Binder design against a Motilimonas DUF3293 domain-containing protein

The target was the DUF3293 domain-containing protein from Motilimonas.

Target sequence: MSKLQHSLWLAYQQTYFQWCQSKLHAPRFVIVTAYNPKGIVQPRYANRLAHQRLLRYLRIHRKMFSCLSGMSADGSYTELSVAVACSVREGKYIGWQFKQNAIYWIKDDQLFLESVLMGSGLAHLGLFSARCLAN

Starting minibinder sequence: MNLDKLSSREIGDLLVDVLVNPRDKNDPEYKKLIKKFIEKFENGEMWEALKKALKEDEDFDFDFDDMSEEEIEKMTEETIKKLRKLLE

Predicted starting complex, target first:
């Protein structure tokens, strides 16, 4: 893991979430974004177009999903994301297709961060509900 | 590749791919594509295509037209800078 990747890995561990739509009611799901592939900052319009591609992918493959935002702890950065009712393995494949460094996955309200493009990496981040901000 | 034959959605998807997955910059077709994107950003045609692409798949609750002319110009300059860097 490069110095930049390690810095991003640490930053990813401080993410908070806010539902944009009705909560996904599944005991296990993955959170994936299409924003800033490989951690390379993109213009806002490009990230929105990438998000649309992710939604089209999920619809074509008939996935059950709901939209939410991921946010930095200090509130300086937000990104549109999707909670997808799928296995961790499938979530990692989606993350890989969209060039994402990592994904989140949730099992029984336990939140995990798992590397996709940064080598091996798994971090347990506590409760997902503790990271969800009120609307 | 001829951008004038692509739908707005295809243009948007291709632009995202170009910005994220740089290809061999010695490929003349890739260079031609990058230069065409720069031309379209400079003459304002690209933003019309991007607006259409965003409206086709976006919820009606968000409207790209809320961006000020100053914000659009700043993004245009940033995008052209990124695209020119791909040609170097």
């Amino acid at each position: 893991m490069s110095k930049l990747q390690h810095s991003l890995w640490l930053a990813y561990q401080q993410t908070y979430f806010q539902w944009c739509q009705s909560k996904l009611h599944a005991p296990r799901f993955v959170i994936v974004t299409a924003y800033n592939p490989k951690g390379i900052v993109q213009p806002r319009y490009a990230n929105r177009l990438a998000h649309q591609r992710l939604l089209r992918y999920l619809r074509i493959h008939r996935k059950m999903f709901s939209c939410l935002s991921g946010m930095s702890a200090d509130g300086s950065y937000t990104e549109l994301s999707v909670a997808v009712a799928c296995s961790v393995r499938e979530g990692k494949y989606i993350g890989w297709q969209f060039k994402q460094n990592a994904i989140y996955w949730i099992k029984d309200d336990q939140l995990f961060l798992e590397s996709v493009l940064m080598g091996s990496g798994l971090a347990h981040l506590g409760l997902f509900s503790a990271r969800c901000l009120a609307n | 590749m001829n951008l004038d034959k692509l739908s707005s959605r295809e243009i948007g998807d291709l632009l995202v791919d170009v910005l994220v997955n740089p290809r061999d910059k010695n490929d003349p077709e890739y260079k031609k594509l990058i230069k065409k994107f720069i031309e379209k950003f400079e003459n304002g045609e690209m933003w019309e295509a991007l607006k259409k692409a965003l409206k086709e798949d976006e919820d009606f609750d968000f409207d790209f037209d809320d961006m000020s002319e100053e914000e659009i110009e700043k993004m245009t300059e940033e995008t052209i800078k990124k695209l020119r860097k791909l040609l170097e």

All structures and outcomes here are computed predictions, not laboratory measurements.

Step 1. The edits were L54Y and F62Y. Binder L54, in helix 3, lay against target R48 and L49 and hydrogen-bonded to Q52 through its backbone, while F62, in a loop, rested on target R48. Introducing the pair decreased predicted affinity relative to the starting design. Y54 touched the same target residues without the hydrogen bond, and Y62 found no lasting partner. Either tyrosine may have fitted poorly.

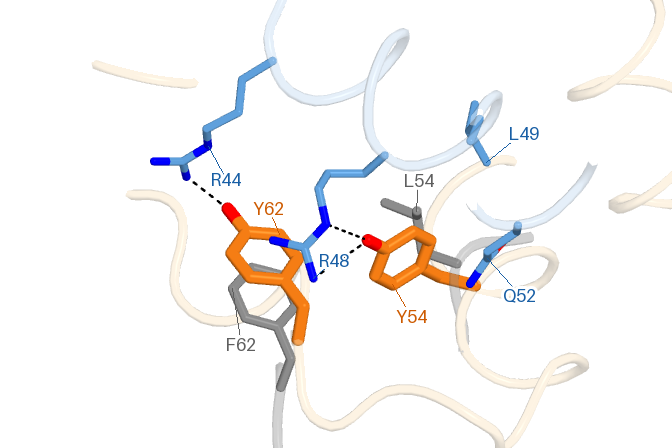
L54Y and F62Y near target R44, R48, L49 and Q52, with old side chains gray, new ones orange and target residues blue. Throughout, dashed lines are the polar contacts of just the one model drawn; the discussion ignores those that don't recur across predictions.

Step 2. The edits were L50I in helix 3 and M75E in helix 4. Both old residues touched target Y45, and M75 also met R44. Together the edits strongly favored predicted binding, and this became the best design so far. I50 stayed on Y45, while E75 lay along target P43, R44 and Y45 and hydrogen-bonded to the backbone of the latter two. A target helix begins there, so the carboxylate plausibly capped its exposed amide groups, though this step did not separate the edits.

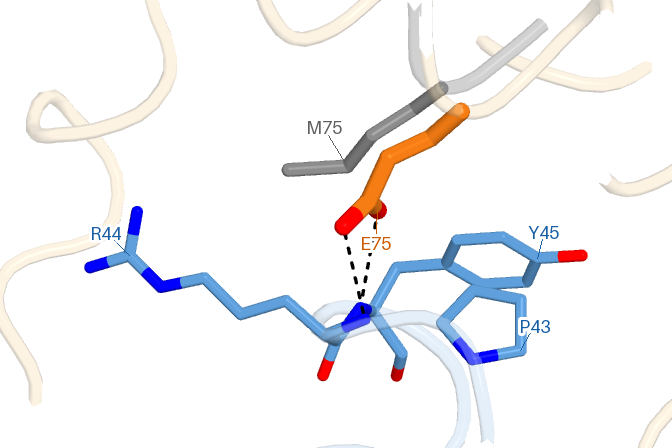
M75E beside target P43, R44 and Y45.

Step 3. A single edit was made, L54F, replacing the leucine that met target R48, L49 and Q52. The predicted outcome was a decline from the best design so far. F54 touched all three but lost the backbone hydrogen bond, and binder E75 let go of target P43 and R44. The larger, rigid ring may have nudged the binder out of position.

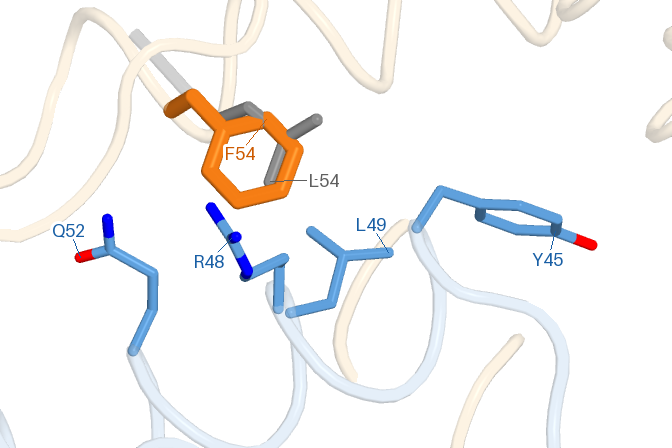
L54F among target Y45, R48, L49 and Q52.

Step 4. E75I replaced the glutamate bonded to the backbone of target R44 and Y45. Following this edit, the binder was predicted to bind much more weakly. I75 touched only Y45, and binder E71 lost its salt bridge to target R44. Isoleucine's side chain cannot hydrogen-bond, which supported the idea that this site rewards an acceptor over plain hydrophobic contact.

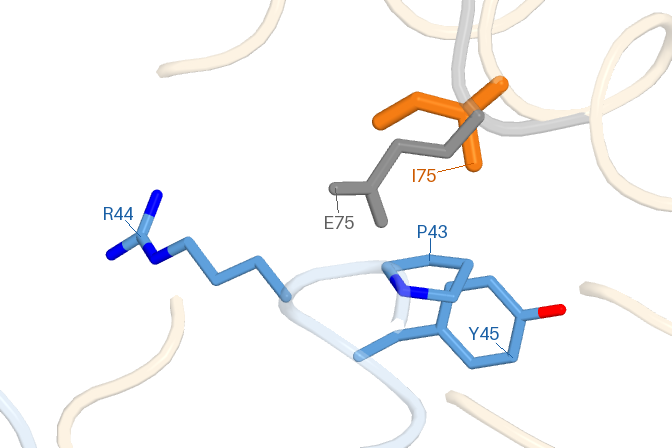
E75I beside target P43, R44 and Y45.

Step 5. F62H and D66H altered two loop residues, neither of which consistently touched the target in the best design so far. The variant's predicted affinity was lower. Neither histidine engaged the target. Binder D61 gained a salt bridge to target R48, but E75 lost its bond to the target Y45 backbone. Any effect was probably indirect, perhaps through loop shape.

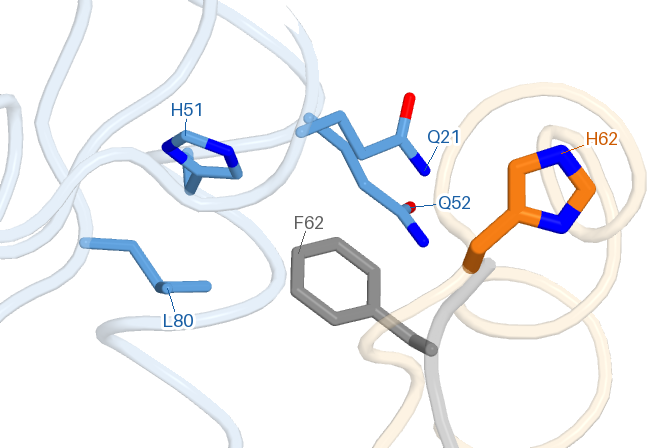
F62H with target Q21, H51, Q52 and L80.

Step 6. G12T changed a helix 1 glycine that only grazed target L49. Introducing it increased predicted affinity, and it joined L50I and M75E in the best design so far. T12 rested against L49, although binder F60 lost contact with target L55. The small side chain probably filled a gap beside a hydrophobic residue.

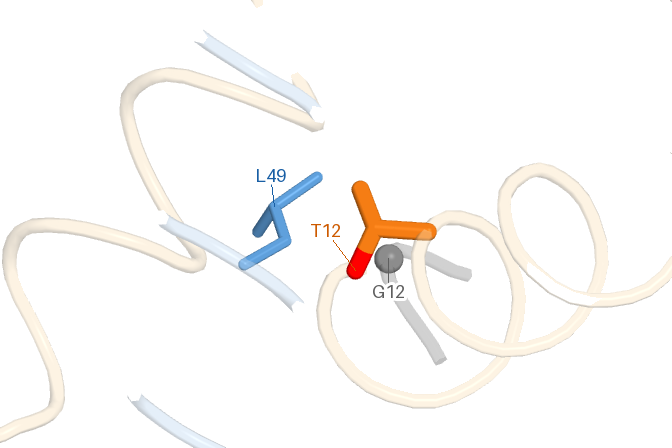
G12T next to target L49.

Step 7. L54F was tried with T12 now present, again replacing the leucine at target R48, L49 and Q52. The edit disfavored predicted binding. F54 kept R48 and L49 but lost Q52, while binder K82 gained contact with target P43. The repeated result suggested that leucine's shape suited this spot better than a ring.

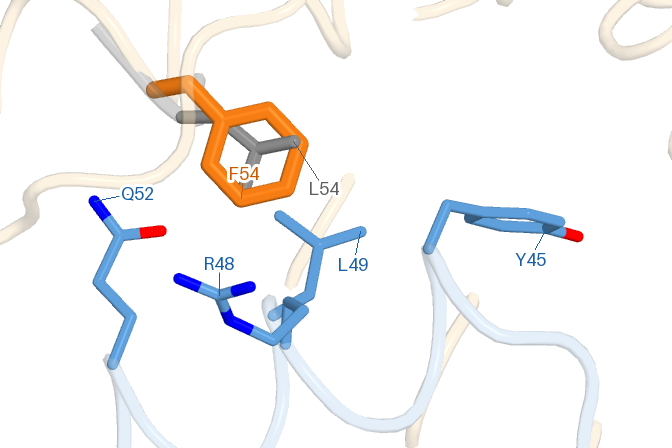
L54F with target Y45, R48, L49 and Q52.

Step 8. Two edits were made in helix 1, R9L and T12H. R9 had lain against target R56 despite their like charges, and T12 against target L49. The predicted outcome was a decline. The binder shifted, with H12 moving onto target Y45 and A46 and L9 just brushing L49. New contacts formed elsewhere, but binder D13 lost its salt bridge to target R56 and L15 left Y45. Histidine may have been too large for the gap, though R9L could also have contributed.

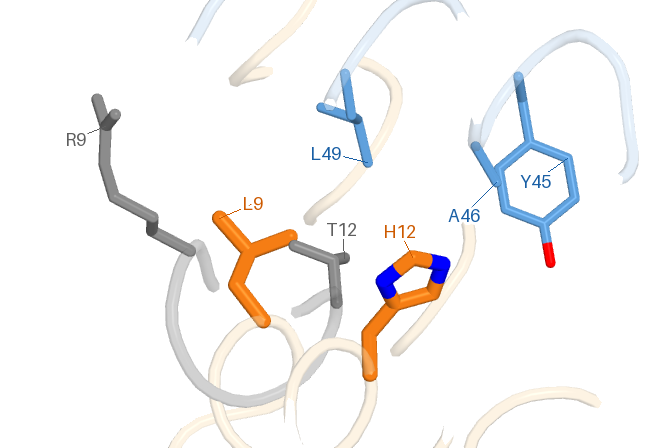
T12H and R9L near target Y45, A46 and L49, with the old binder superimposed on the new pose.

Step 9. A53L enlarged a helix 3 alanine whose backbone hydrogen-bonded to target Q52. Following the edit, the binder was expected to bind much more weakly. L53 reached target L49, but binder V16 lost that residue, and L54 lost both target R48 and its bond to Q52. The added bulk seemed to displace neighbors that were already well placed.

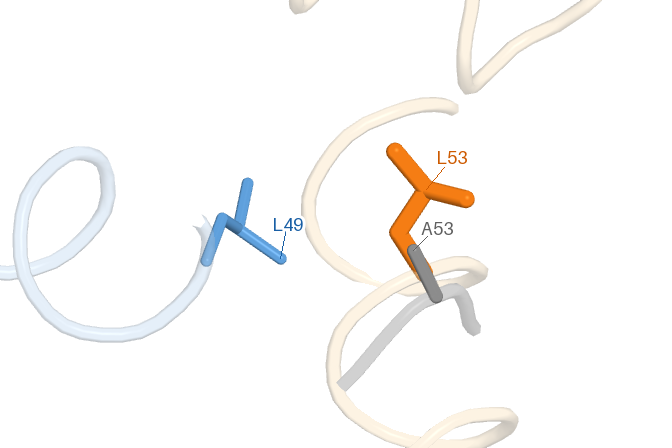
A53L next to target L49.

Step 10. The edits were D61E and E75R. Loop residue D61 had only skimmed target R48, whereas E75 held the backbone of target R44 and Y45. The variant's predicted affinity was far lower. Neither new residue kept a stable contact, and binder D13, L15 and L54 lost interactions too. Arginine cannot replace a carboxylate as an acceptor and could be repelled by target R44, making E75R the likelier cause in light of step 4.

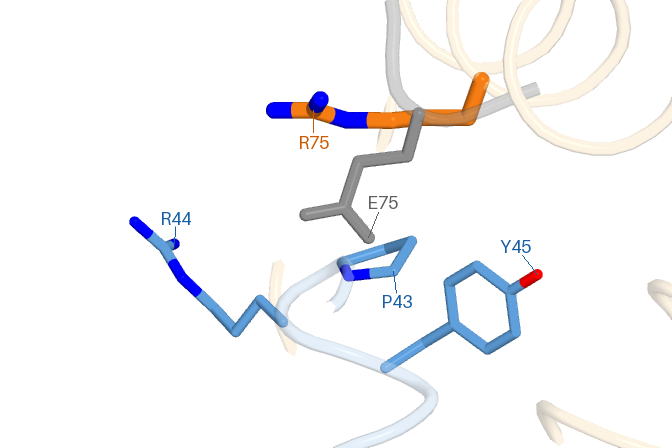
E75R near target P43, R44 and Y45.

Step 11. The edits were D57A and F62V. In the best design so far, D57 in helix 3 touched target Q52 and formed a salt bridge with R59, and F62 touched target R48. Introducing the pair left predicted affinity about unchanged, and it was not kept. A57 stayed on Q52 and V62 on R48. Binder F64 gained target Y45, while L54 lost its bond to Q52. Neither the salt bridge nor the ring appeared essential, unless the changes offset each other.

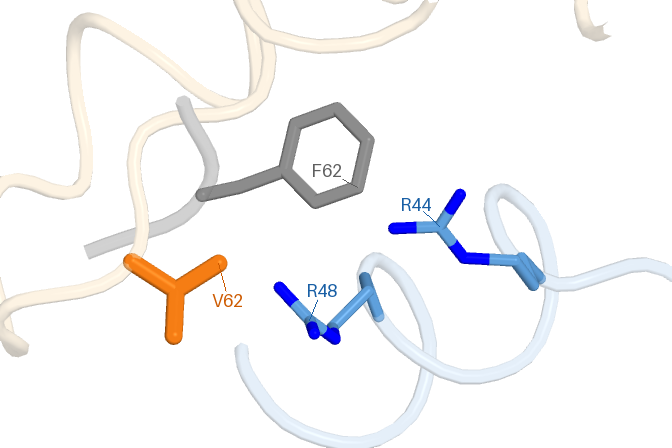
F62V near target R44 and R48.

Step 12. L15F replaced a helix 1 leucine on target Y45, and L54M replaced the one at target R48, L49 and Q52. The pair disfavored predicted binding. F15 remained on Y45, but M54 lost R48 and the backbone bond, and binder E75 withdrew from target P43 and R44. Either new shape may have upset the fit despite remaining hydrophobic.

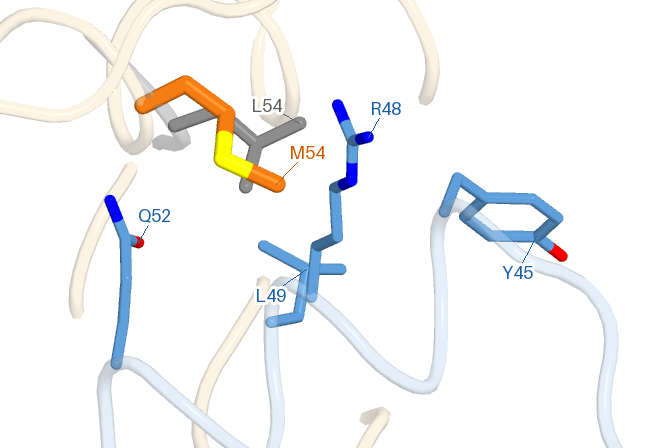
L54M among target Y45, R48, L49 and Q52.

Step 13. Two edits were made, I50H and E78K. I50 had rested on target Y45, and E78, in helix 4, had lightly brushed target P43. The predicted outcome was a steep decline. The binder could not be placed with confidence, so no contacts could explain the result. A polar ring in a hydrophobic site and added positive charge near an arginine-rich surface were both possible causes.

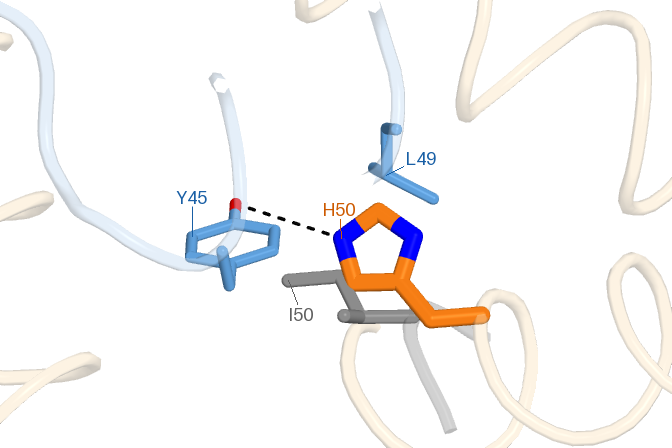
I50H with target Y45 and L49.

Step 14. D57I replaced the aspartate that touched target Q52 and paired with R59. Following the edit, predicted binding was much weaker. I57 kept Q52 without the salt bridge, binder F64 gained target Y45, and E75 lost its bond to that residue's backbone. Since alanine had been tolerated in step 11, alongside F62V, isoleucine's branched bulk seemed a likelier problem than the lost charge alone.

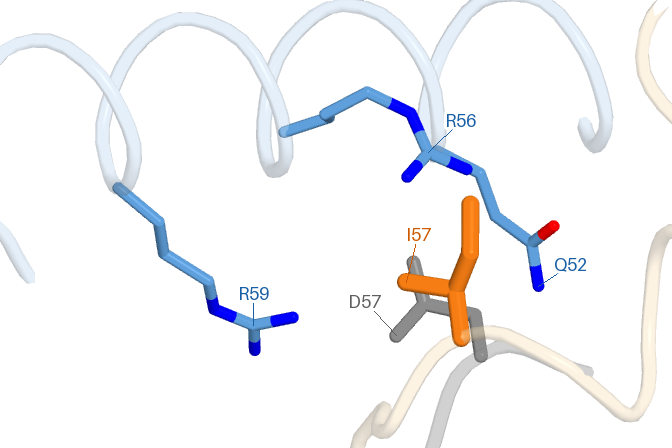
D57I near target Q52, R56 and R59.

Step 15. The edits were V20D and L54D. V20, in helix 1, had rested on target P37, and L54 on target R48 and L49. The variant's predicted affinity was far lower. D20 made only glancing contacts. D54 formed a salt bridge with R48 and a hydrogen bond with target Q52 but left L49, and binder E75 lost target R44. The new polar bonds apparently did not repay the hydrophobic contact given up at the two sites.

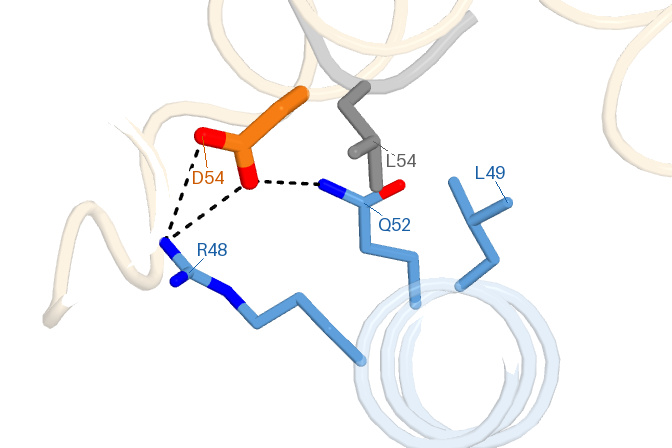
L54D among target R48, L49 and Q52.

Step 16. N21L and M67Y changed two loop residues. N21 had just grazed target K99, and M67 had no consistent partner. Introducing the pair increased predicted affinity, and both edits were carried forward in the best design so far. L21 lay against K99, while Y67 met target R44 and Y45 and hydrogen-bonded to the Y45 backbone. Binder D17 also gained a salt bridge to target R53. Both edits probably extended the interface at its rim, but their shares were unknown.

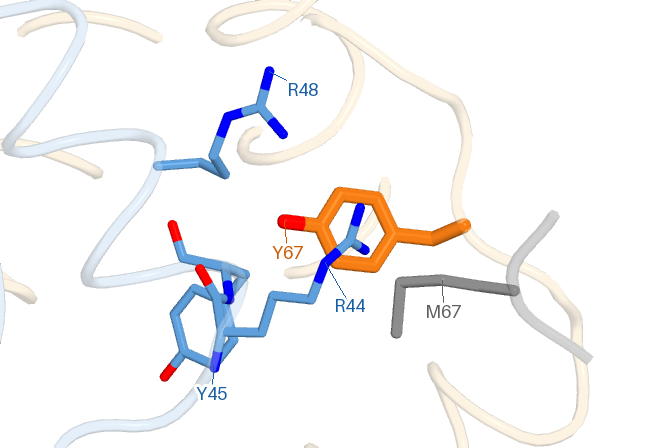
M67Y near target R44, Y45 and R48.

Step 17. E78M replaced the helix 4 glutamate that skimmed target P43. The edit had a roughly neutral influence on predicted binding and was not kept. M78 lay against target Q42 and P43, and binder K82 also gained P43. The added contacts did not explain the absence of a gain, though this edge may have been too exposed for them to matter.

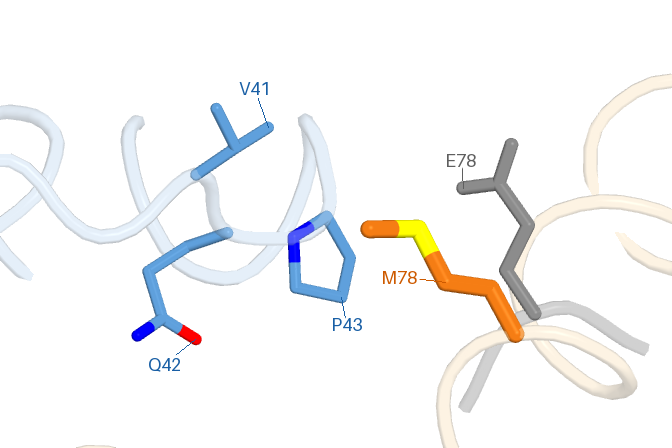
E78M beside target V41, Q42 and P43.

Step 18. Two edits were made, F41I and D57E. F41, in helix 2, had marginal contact with target Y45, and D57 now lay against target Q52 and R56, forming a salt bridge with the latter. The predicted outcome was a large decline. I41 had no lasting target contact, and E57 kept only Q52. Glutamate may have been too long for the site, or removing the F41 ring may have disturbed the binder's own core.

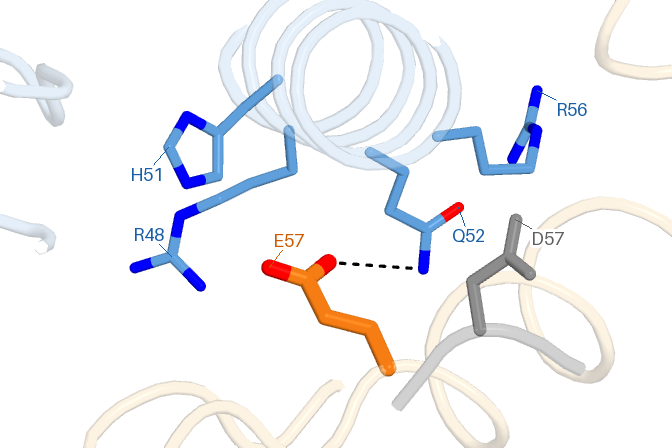
D57E with target R48, H51, Q52 and R56.

Step 19. The edits were L54Y and Y67R. L54 had met target R48, L49 and Q52, and Y67 had held target R44 and Y45. Following the pair, the binder was predicted to bind much more weakly. Y54 kept the leucine's contacts and added a hydrogen bond to the Y45 backbone. R67, however, lost the tyrosine's contacts and sat close to the like-charged R44, which lost its salt bridge with binder E71. Repulsion probably contributed, and the ring at 54 may have as well.

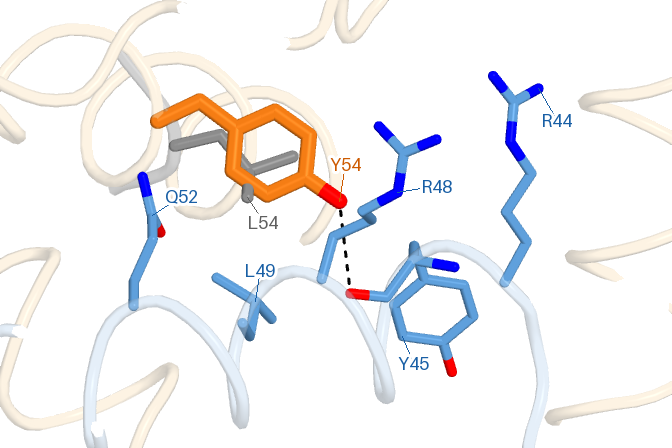
L54Y among target R44, Y45, R48, L49 and Q52.

The best design overall came from step 16 and carried G12T, N21L, L50I, M67Y and M75E. It was predicted to bind far better than the starting design, with a confidently modelled interface.

Final sequence: MNLDKLSSREITDLLVDVLVLPRDKNDPEYKKLIKKFIEKFENGEMWEAIKKALKEDEDFDFDFDDYSEEEIEKETEETIKKLRKLLE

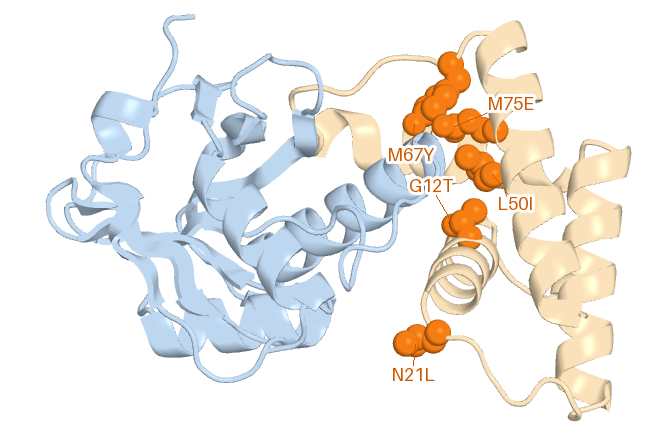
The final complex, with the target pale blue, the binder pale orange and side chains that differ from the start as orange spheres.

The predictions favored a binder that wrapped the target helix beginning at R44. The clearest preference was for glutamate at binder position 75, hydrogen-bonded to the backbone of target R44 and Y45. Binder L15, W47, I50 and Y67 surrounded target Y45, and T79 hydrogen-bonded to it. Target L49 was best served by compact side chains at binder T12, V16 and L54, with alanine at 53 leaving them room. At the rim, the favored design placed hydrophobic V20 and L21 against target P37 and K99.

Around this core, the predictions favored acidic binder residues facing the target's arginines: D13 and D17 at R53, D13 and D57 at R56, D61 at R48 and E71 at R44. Position 57 appeared to need a short side chain more than a charge.

The predictions argued against extra bulk at binder positions 53 and 57, and no variant that replaced L54 improved on it. Designs with arginine at 67 or 75, histidine at 12 or 50, or aspartate at 20 and 54 also fared worse, although these edits all came in pairs. A new contact was generally not worth having if it cost the existing hold on target R44, Y45 or L49.